The target is a TY-Chap N-terminal domain-containing protein from Arachnia propionica: MTGWREFDPALTQVLVELPDEAVLVVSGRGRLVQFLRGGDRMAVEVSNDSPGDEPRLRDRQWRLADEWAGLWRRDFPRPAGQREAAVIVAETGHVLRNVWGWTGLDGFRYESWVEITRKVFGFFPRSEERRIRWPGLGLPERLHPDRMDE

The starting design is a 94-residue minibinder: FDFDFDFDFDFDFDDIERALRIVREAFDLVLRRYPDPEDVRRRQLVSLFKRLERDPELLREFLAGLAQEFRRDPSPDTVVRVSRGFYRRLVFRQ

Structure prediction before any mutation:
């Protein structure tokens, strides 16, 4: 099990290295946080299925972005380095520790991929997602053994 | 896992009933592609398709993009890729 002291720097480094058009999802216990890198921004989404937690999310400037999925979002500048990424990690960590009240990361897994938007010369790729592995994150990878194209 | 896709885009996308039939077929395809209820892509795309059913302008935009890409590559993977790309565009549109 990874503690918060180890997780925060590891996540910071992953966010610095996350390629353009890539996604990182950390999920468990019916909750998720998602980091989407696109252009000059990083969009961060956190799930919320509790009306009682909405004021705490609003107080930290999270906005309801996807009512149907229960996803709340903040937009950050594309992190240029460790300092900027650490800000994103700290704000995300506030949700995990203070809004959700989690004391550890047991049950969390990660998944990461990049959307492939270019044709391979002479060929069209199959499914448009290329997995990215982050062994330094200290969480197990989430696998989907029932995917039909595997 | 079998799909036999017969998507017909030769109609006026203001015909909401035909447009919604295509969206429902695309939705079924997405659910089969992402069968794990804990898969965030499933959650996101379910939300996308619910928004499409309630917003005719968004629906028209989605169908135009899907028709264009399906003409180039008429496959189930195209439906999934276009749906994923459309969702990502909505995230960054704000």
């Amino acid at each position: 099990m990874t503690g918060w002291r180890e997780f925060d720097p590891a996540l910071t480094q992953v966010l610095v290295e996350l390629p353009d058009e890539a996604v990182l999802v950390v999920s468990g216990r019916g909750r998720l946080v998602q980091f989407l890198r696109g252009g000059d921004r990083m969009a961060v989404e956190v799930s919320n299925d509790s009306p009682g937690d909405e004021p705490r999310l609003r107080d930290r400037q999270w906005r309801l972005a996807d009512e149907w999925a229960g996803l709340w979002r903040r937009d950050f500048p594309r992190p240029a380095g460790q300092r900027e990424a650490a800000v994103i990690v700290a704000e995300t960590g506030h949700v995990l520790r203070n809004v959700w009240g989690w004391t550890g990361l047991d049950g969390f897994r990660y998944e990461s991929w990049v959307e492939i938007t270019r044709k391979v010369f002479g060929f069209f790729p199959r499914s448009e997602e290329r997995r990215i592995r982050w062994p330094g994150l200290g969480l197990p990878e989430r696998l989907h053994p029932d995917r039909m194209d595997e | 896992f079998d799909f036999d896709f017969d998507f017909d885009f030769d109609f006026d996308f203001d015909d909401i009933e035909r447009a919604l039939r295509i969206v429902r077929e695309a939705f079924d395809l997405v659910l089969r592609r992402y069968p794990d209820p804990e898969d965030v892509r499933r959650r996101q795309l379910v939300s996308l398709f619910k928004r499409l059913e309630r917003d005719p302008e968004l629906l028209r935009e989605f169908l135009a993009g899907l028709a264009q890409e399906f003409r180039r590559d008429p496959s189930p993977d195209t439906v999934v890729r276009v749906s994923r790309g459309f969702y990502r565009r909505l995230v960054f549109r704000q």

The site is a face of target strands and nearby loops, mixing nonpolar residues (V25, L32, L36, W68, W113) with acidic ones (E21, D66, E111, E115, E129). The binder meets it mainly through helices 2 and 4 and the loop before helix 2. All structures and binding outcomes here are computed rather than measured. Each variant is compared with the parent sequence, the best design so far.

## Variant 1: positions 40 and 47

The model says V to T at position 40, with S to Y at position 47, greatly weakens the interface. In the parent, these helix 2 residues pack against target V25 and L32 (position 40) and hydrogen-bond to target D66 (position 47). The variant has no reliable placement, so neither added polarity nor added bulk can be singled out.

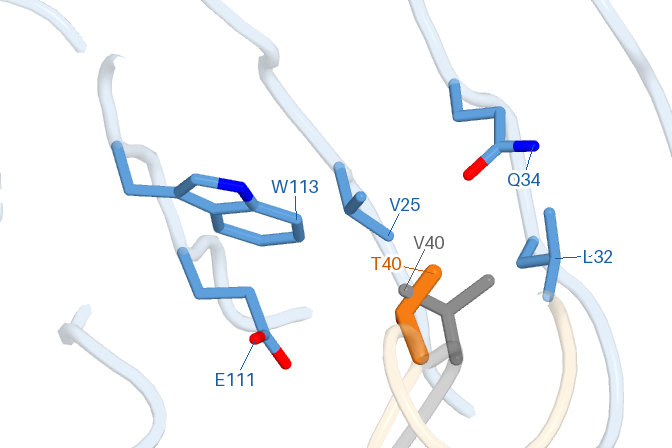
V to T at position 40 near target V25 and L32, with the old side chain gray, the new one orange and target residues blue. Here and below, any dashes link polar atoms that lie close in one sampled model; some don't hold up in repeat predictions, and the text doesn't count them.

## Variant 2: position 1

The predicted affinity conferred by F to L at position 1 roughly equals the parent's. Neither side chain at this terminus holds a lasting contact with the target.

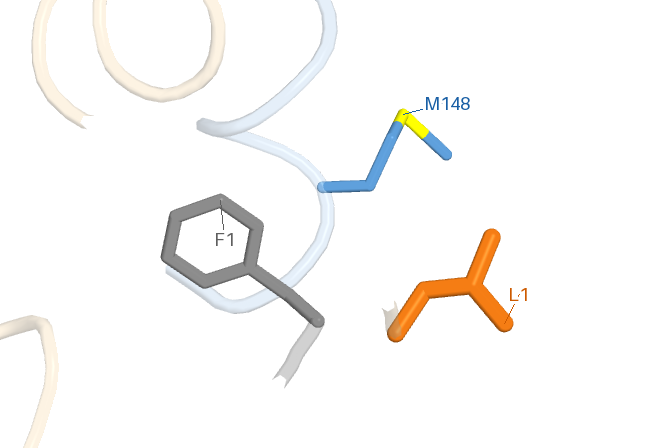
F to L at position 1, with target M148.

## Variant 3: position 88

If you change R to A at position 88, predicted binding stays about level. Alanine gives up helix 4's salt bridges to target E21 and E115. The binder shifts and its R81 meets target P125, which may compensate.

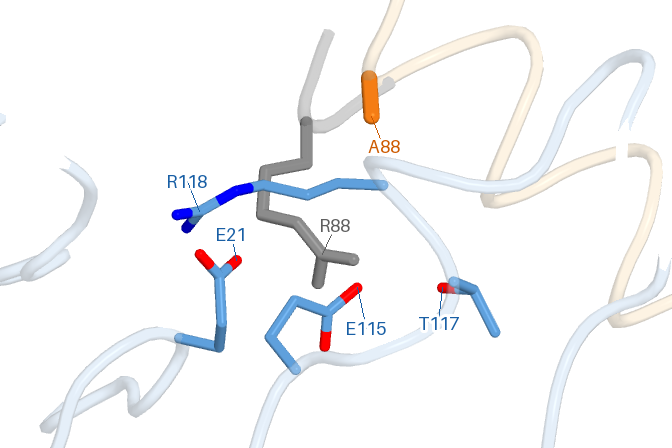
R to A at position 88, with target E21 and E115.

## Variant 4: positions 38 and 43

The model says E to D at position 38, with R to Y at position 43, strengthens the interface. The shorter loop residue loses its salt bridge to target R142. On helix 2, arginine lay against target L32 and A69; in the shifted pose, tyrosine packs against target L32 and S47 and hydrogen-bonds to the G30 backbone. This comparison cannot divide the credit. The variant becomes the parent sequence.

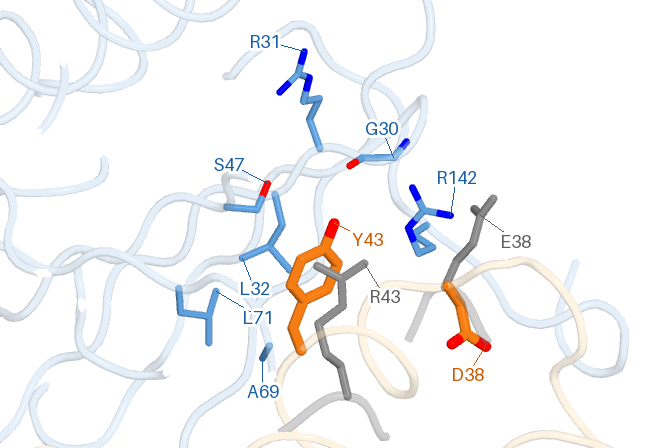
R to Y at position 43 and E to D at position 38, with target G30, L32, S47 and R142.

## Variant 5: position 43

The predicted affinity conferred by Y to R at position 43 falls far below the parent's. Arginine finds a salt bridge to target D49 but abandons G30, L32 and S47 as the binder moves. This reversal isolates position 43: with binder D38 present, a ring appears to suit the patch much better than a flexible cation.

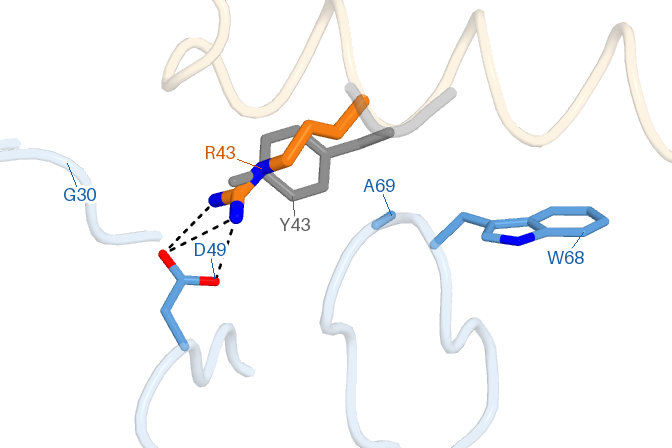
Y to R at position 43 near target G30, D49 and A69, with the old binder laid onto the new pose.

## Variant 6: position 89

If you change R to N at position 89, predicted binding hardly moves. A salt bridge from helix 4 to target E115 gives way to a glancing contact with F124. Neighboring binder R88 now packs against E115, perhaps covering the loss.

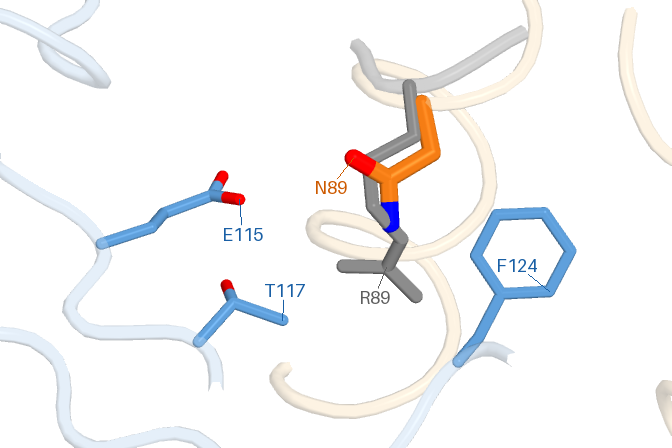
R to N at position 89, with target E115 and F124.

## Variant 7: position 44

The model says Q to E at position 44 weakens the interface. Glutamine on helix 2 hydrogen-bonds to target Q34, whereas glutamate only grazes it and the pose changes. An amide can donate hydrogen bonds, which a carboxylate cannot, and negative charge probably suits this acidic face poorly.

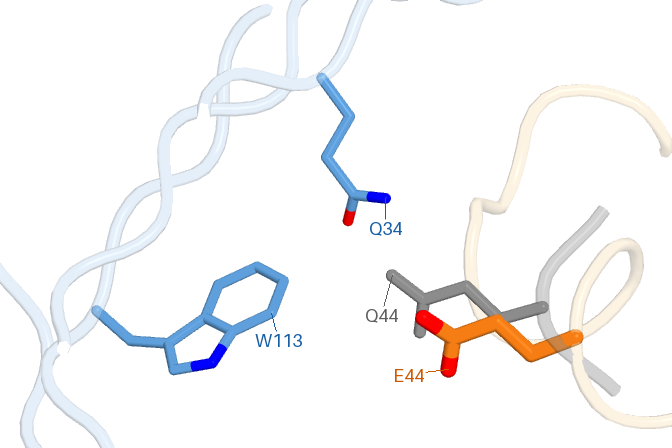
Q to E at position 44, with target Q34 and W113.

## Variant 8: positions 43 and 81

The predicted affinity conferred by Y to F at position 43, with R to A at position 81, about matches the parent's. Phenylalanine keeps target L32 but loses S47 and the G30 hydrogen bond. On helix 4, alanine trades packing against target E128 and E129 for R126, and bonds to S127 backbone to backbone. The hydroxyl and the arginine both seem dispensable, though their effects could offset.

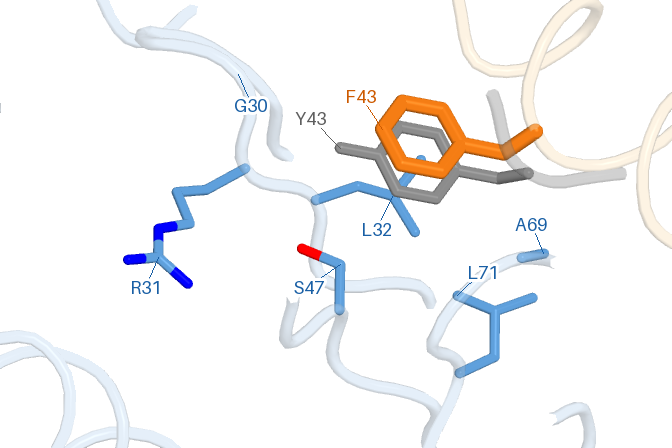
Y to F at position 43, with target G30, L32 and S47.

## Variant 9: position 88

If you change R to Q at position 88, predicted binding drops sharply. Here arginine pairs with target E21 and E115, packs against V23 and L36, and hydrogen-bonds to the R37 backbone. Glutamine offers just a hydrogen bond to W113. Alanine was tolerated in the earlier parent, so this arginine may matter more in the current pose, where its contacts are more extensive.

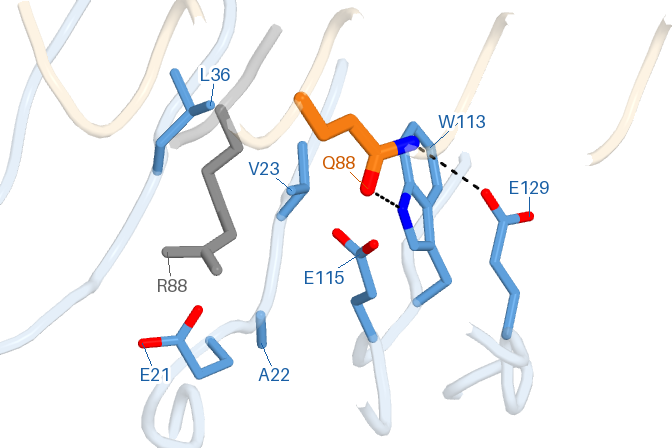
R to Q at position 88, with target E21, W113 and E115.

## Variant 10: position 84

The model says R to K at position 84 weakens the interface. Arginine on helix 4 bridges target E111 and E129 while lying against W113. Lysine retains only E129, and the binder shifts. Charge alone seems insufficient: arginine's broad, flat guanidinium can span acids and rest on an aromatic ring.

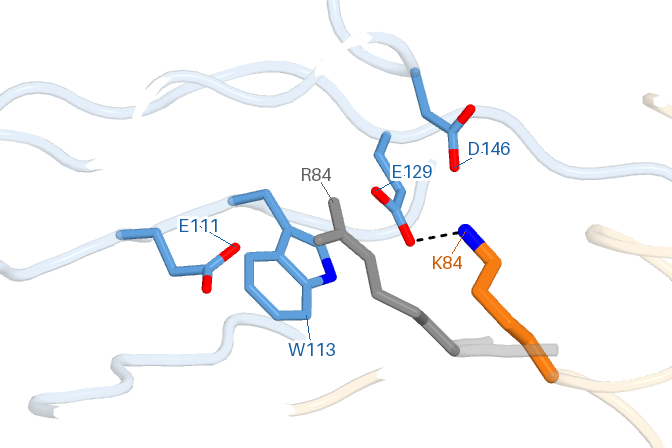
R to K at position 84, with target E111, W113 and E129.

## Variant 11: positions 47 and 88

The predicted affinity conferred by S to R at position 47, with R to Y at position 88, trails the parent's badly. R47 leaves target D66 for D49, W68 and A69. Y88 packs against target V23, L36 and W113 but forfeits the salt bridges to E21 and E115. The pose moves, and either mutation could be responsible.

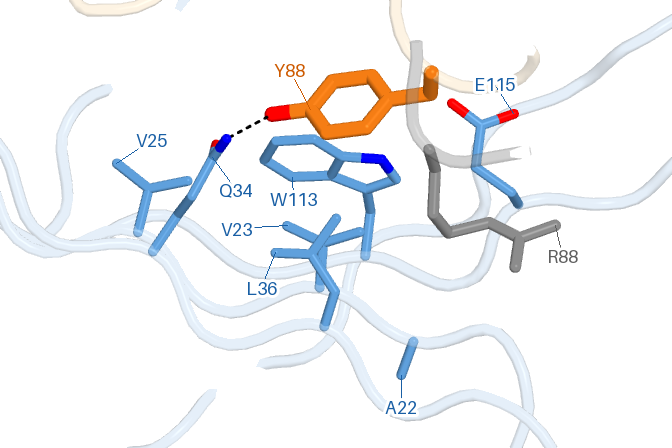
R to Y at position 88, with target V23, L36 and W113.

## Variant 12: position 91

If you change V to E at position 91, predicted binding goes down. Valine, late in helix 4, rests against target R73. Glutamate instead lands near target E45, and repulsion plausibly drives the accompanying change of pose.

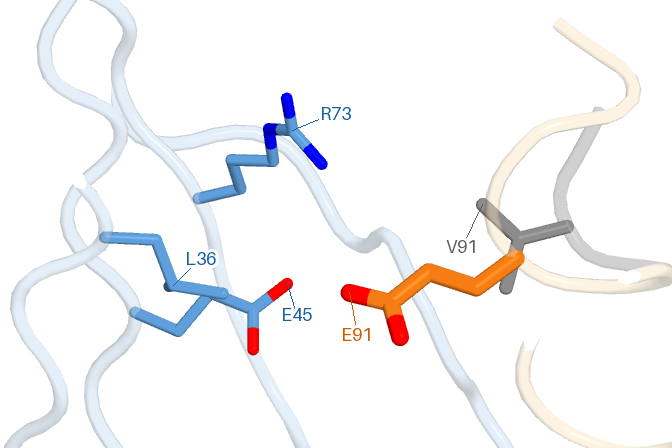
V to E at position 91 near target E45 and R73, with the old binder laid onto the new pose.

## Variant 13: position 54

The model says R to Y at position 54 severely weakens the interface. Both helix 2 side chains pack against target W68, so local contacts do not explain the result. Farther away, binder Y87 and R88 lose packing against target L36 and V23.

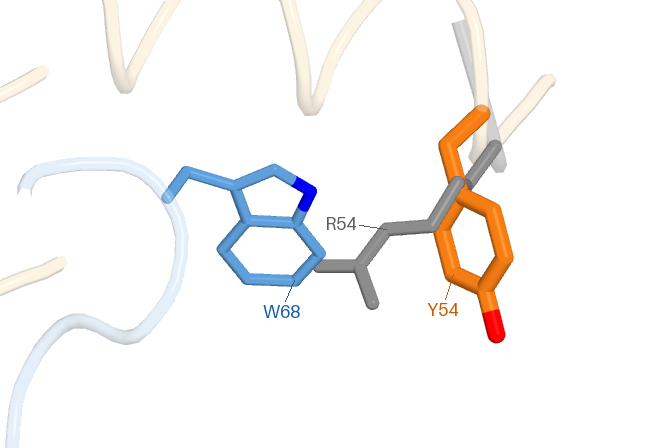
R to Y at position 54 near target W68, with the old binder laid onto the new pose.

## Variant 14: position 84

The predicted affinity conferred by R to A at position 84 is far below the parent's. Alanine loses target E111 and W113 and merely brushes E129. The order of arginine, then lysine, then alanine suggests that both charge and shape count.

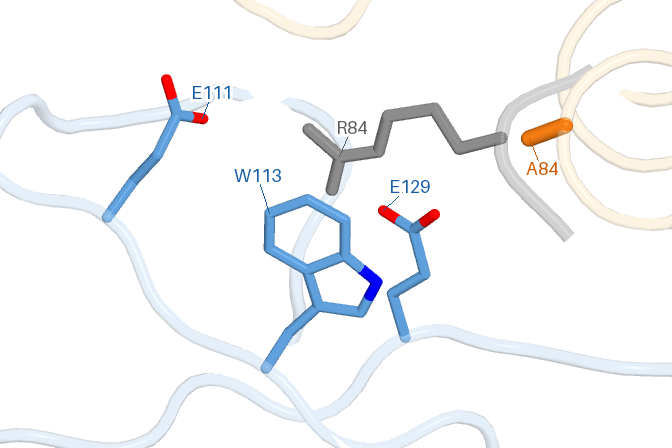
R to A at position 84, with target E111, W113 and E129.

## Variant 15: position 91

If you change V to I at position 91, predicted binding goes up. The contact moves from target R73 to L36. The extra carbon probably lets isoleucine reach a nonpolar partner without bringing charge near target E45. This variant becomes the parent sequence.

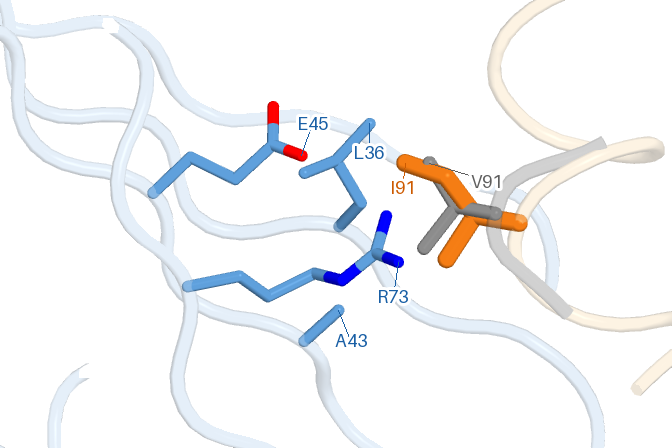
V to I at position 91, with target L36, E45 and R73.

## Variant 16: position 85

The model says G to F at position 85 strengthens the interface. Glycine on helix 4 scarcely reaches target E115, whereas phenylalanine packs against target F124, as binder F86 now does too. Aromatic packing, and perhaps a steadier helix, apparently outweighs losses such as binder Y43's bond to target G30. This mutation is kept.

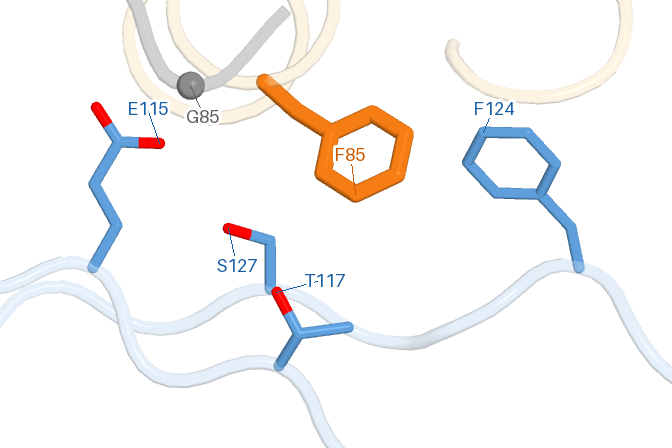
G to F at position 85, with target E115 and F124.

## What the target wants

The best design carries D38, Y43, F85 and I91, and its confidently modelled interface is predicted to bind far better than the start: FDFDFDFDFDFDFDDIERALRIVREAFDLVLRRYPDPDDVRRYQLVSLFKRLERDPELLREFLAGLAQEFRRDPSPDTVVRVSRFFYRRLIFRQ

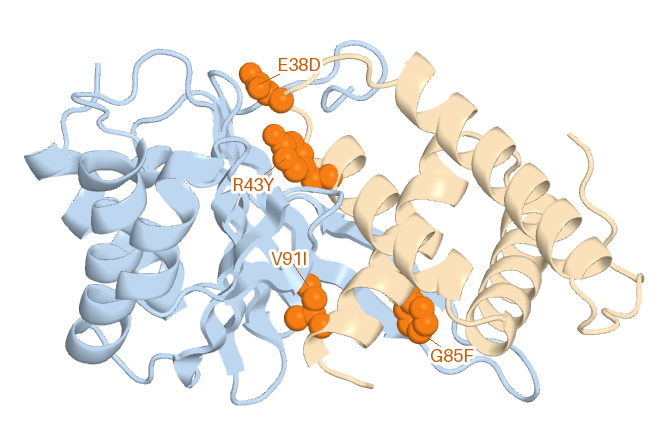
The final complex, with the target pale blue, the binder pale orange and side chains that differ from the start as orange spheres.

On binder helix 4, the predictions favor arginine at 84 beside target W113 and E129 and, in this pose, at 88 beside E21 and E115. They also favor an aromatic ring at 85 against target F124 and isoleucine at 91 against L36.

On helix 2, they favor a ring at 43 against target L32, glutamine at 44 facing Q34, and arginine over tyrosine at 54. Binder V40 and S47 are prudent to keep, although neither was changed alone. Positions 1, 89 and probably 81 look permissive.

The predictions disfavor glutamate at 44 or 91, shortening R84, and returning arginine to 43. Overall, they favor nonpolar packing against the target's exposed hydrophobic residues, with well-placed arginines meeting its acids.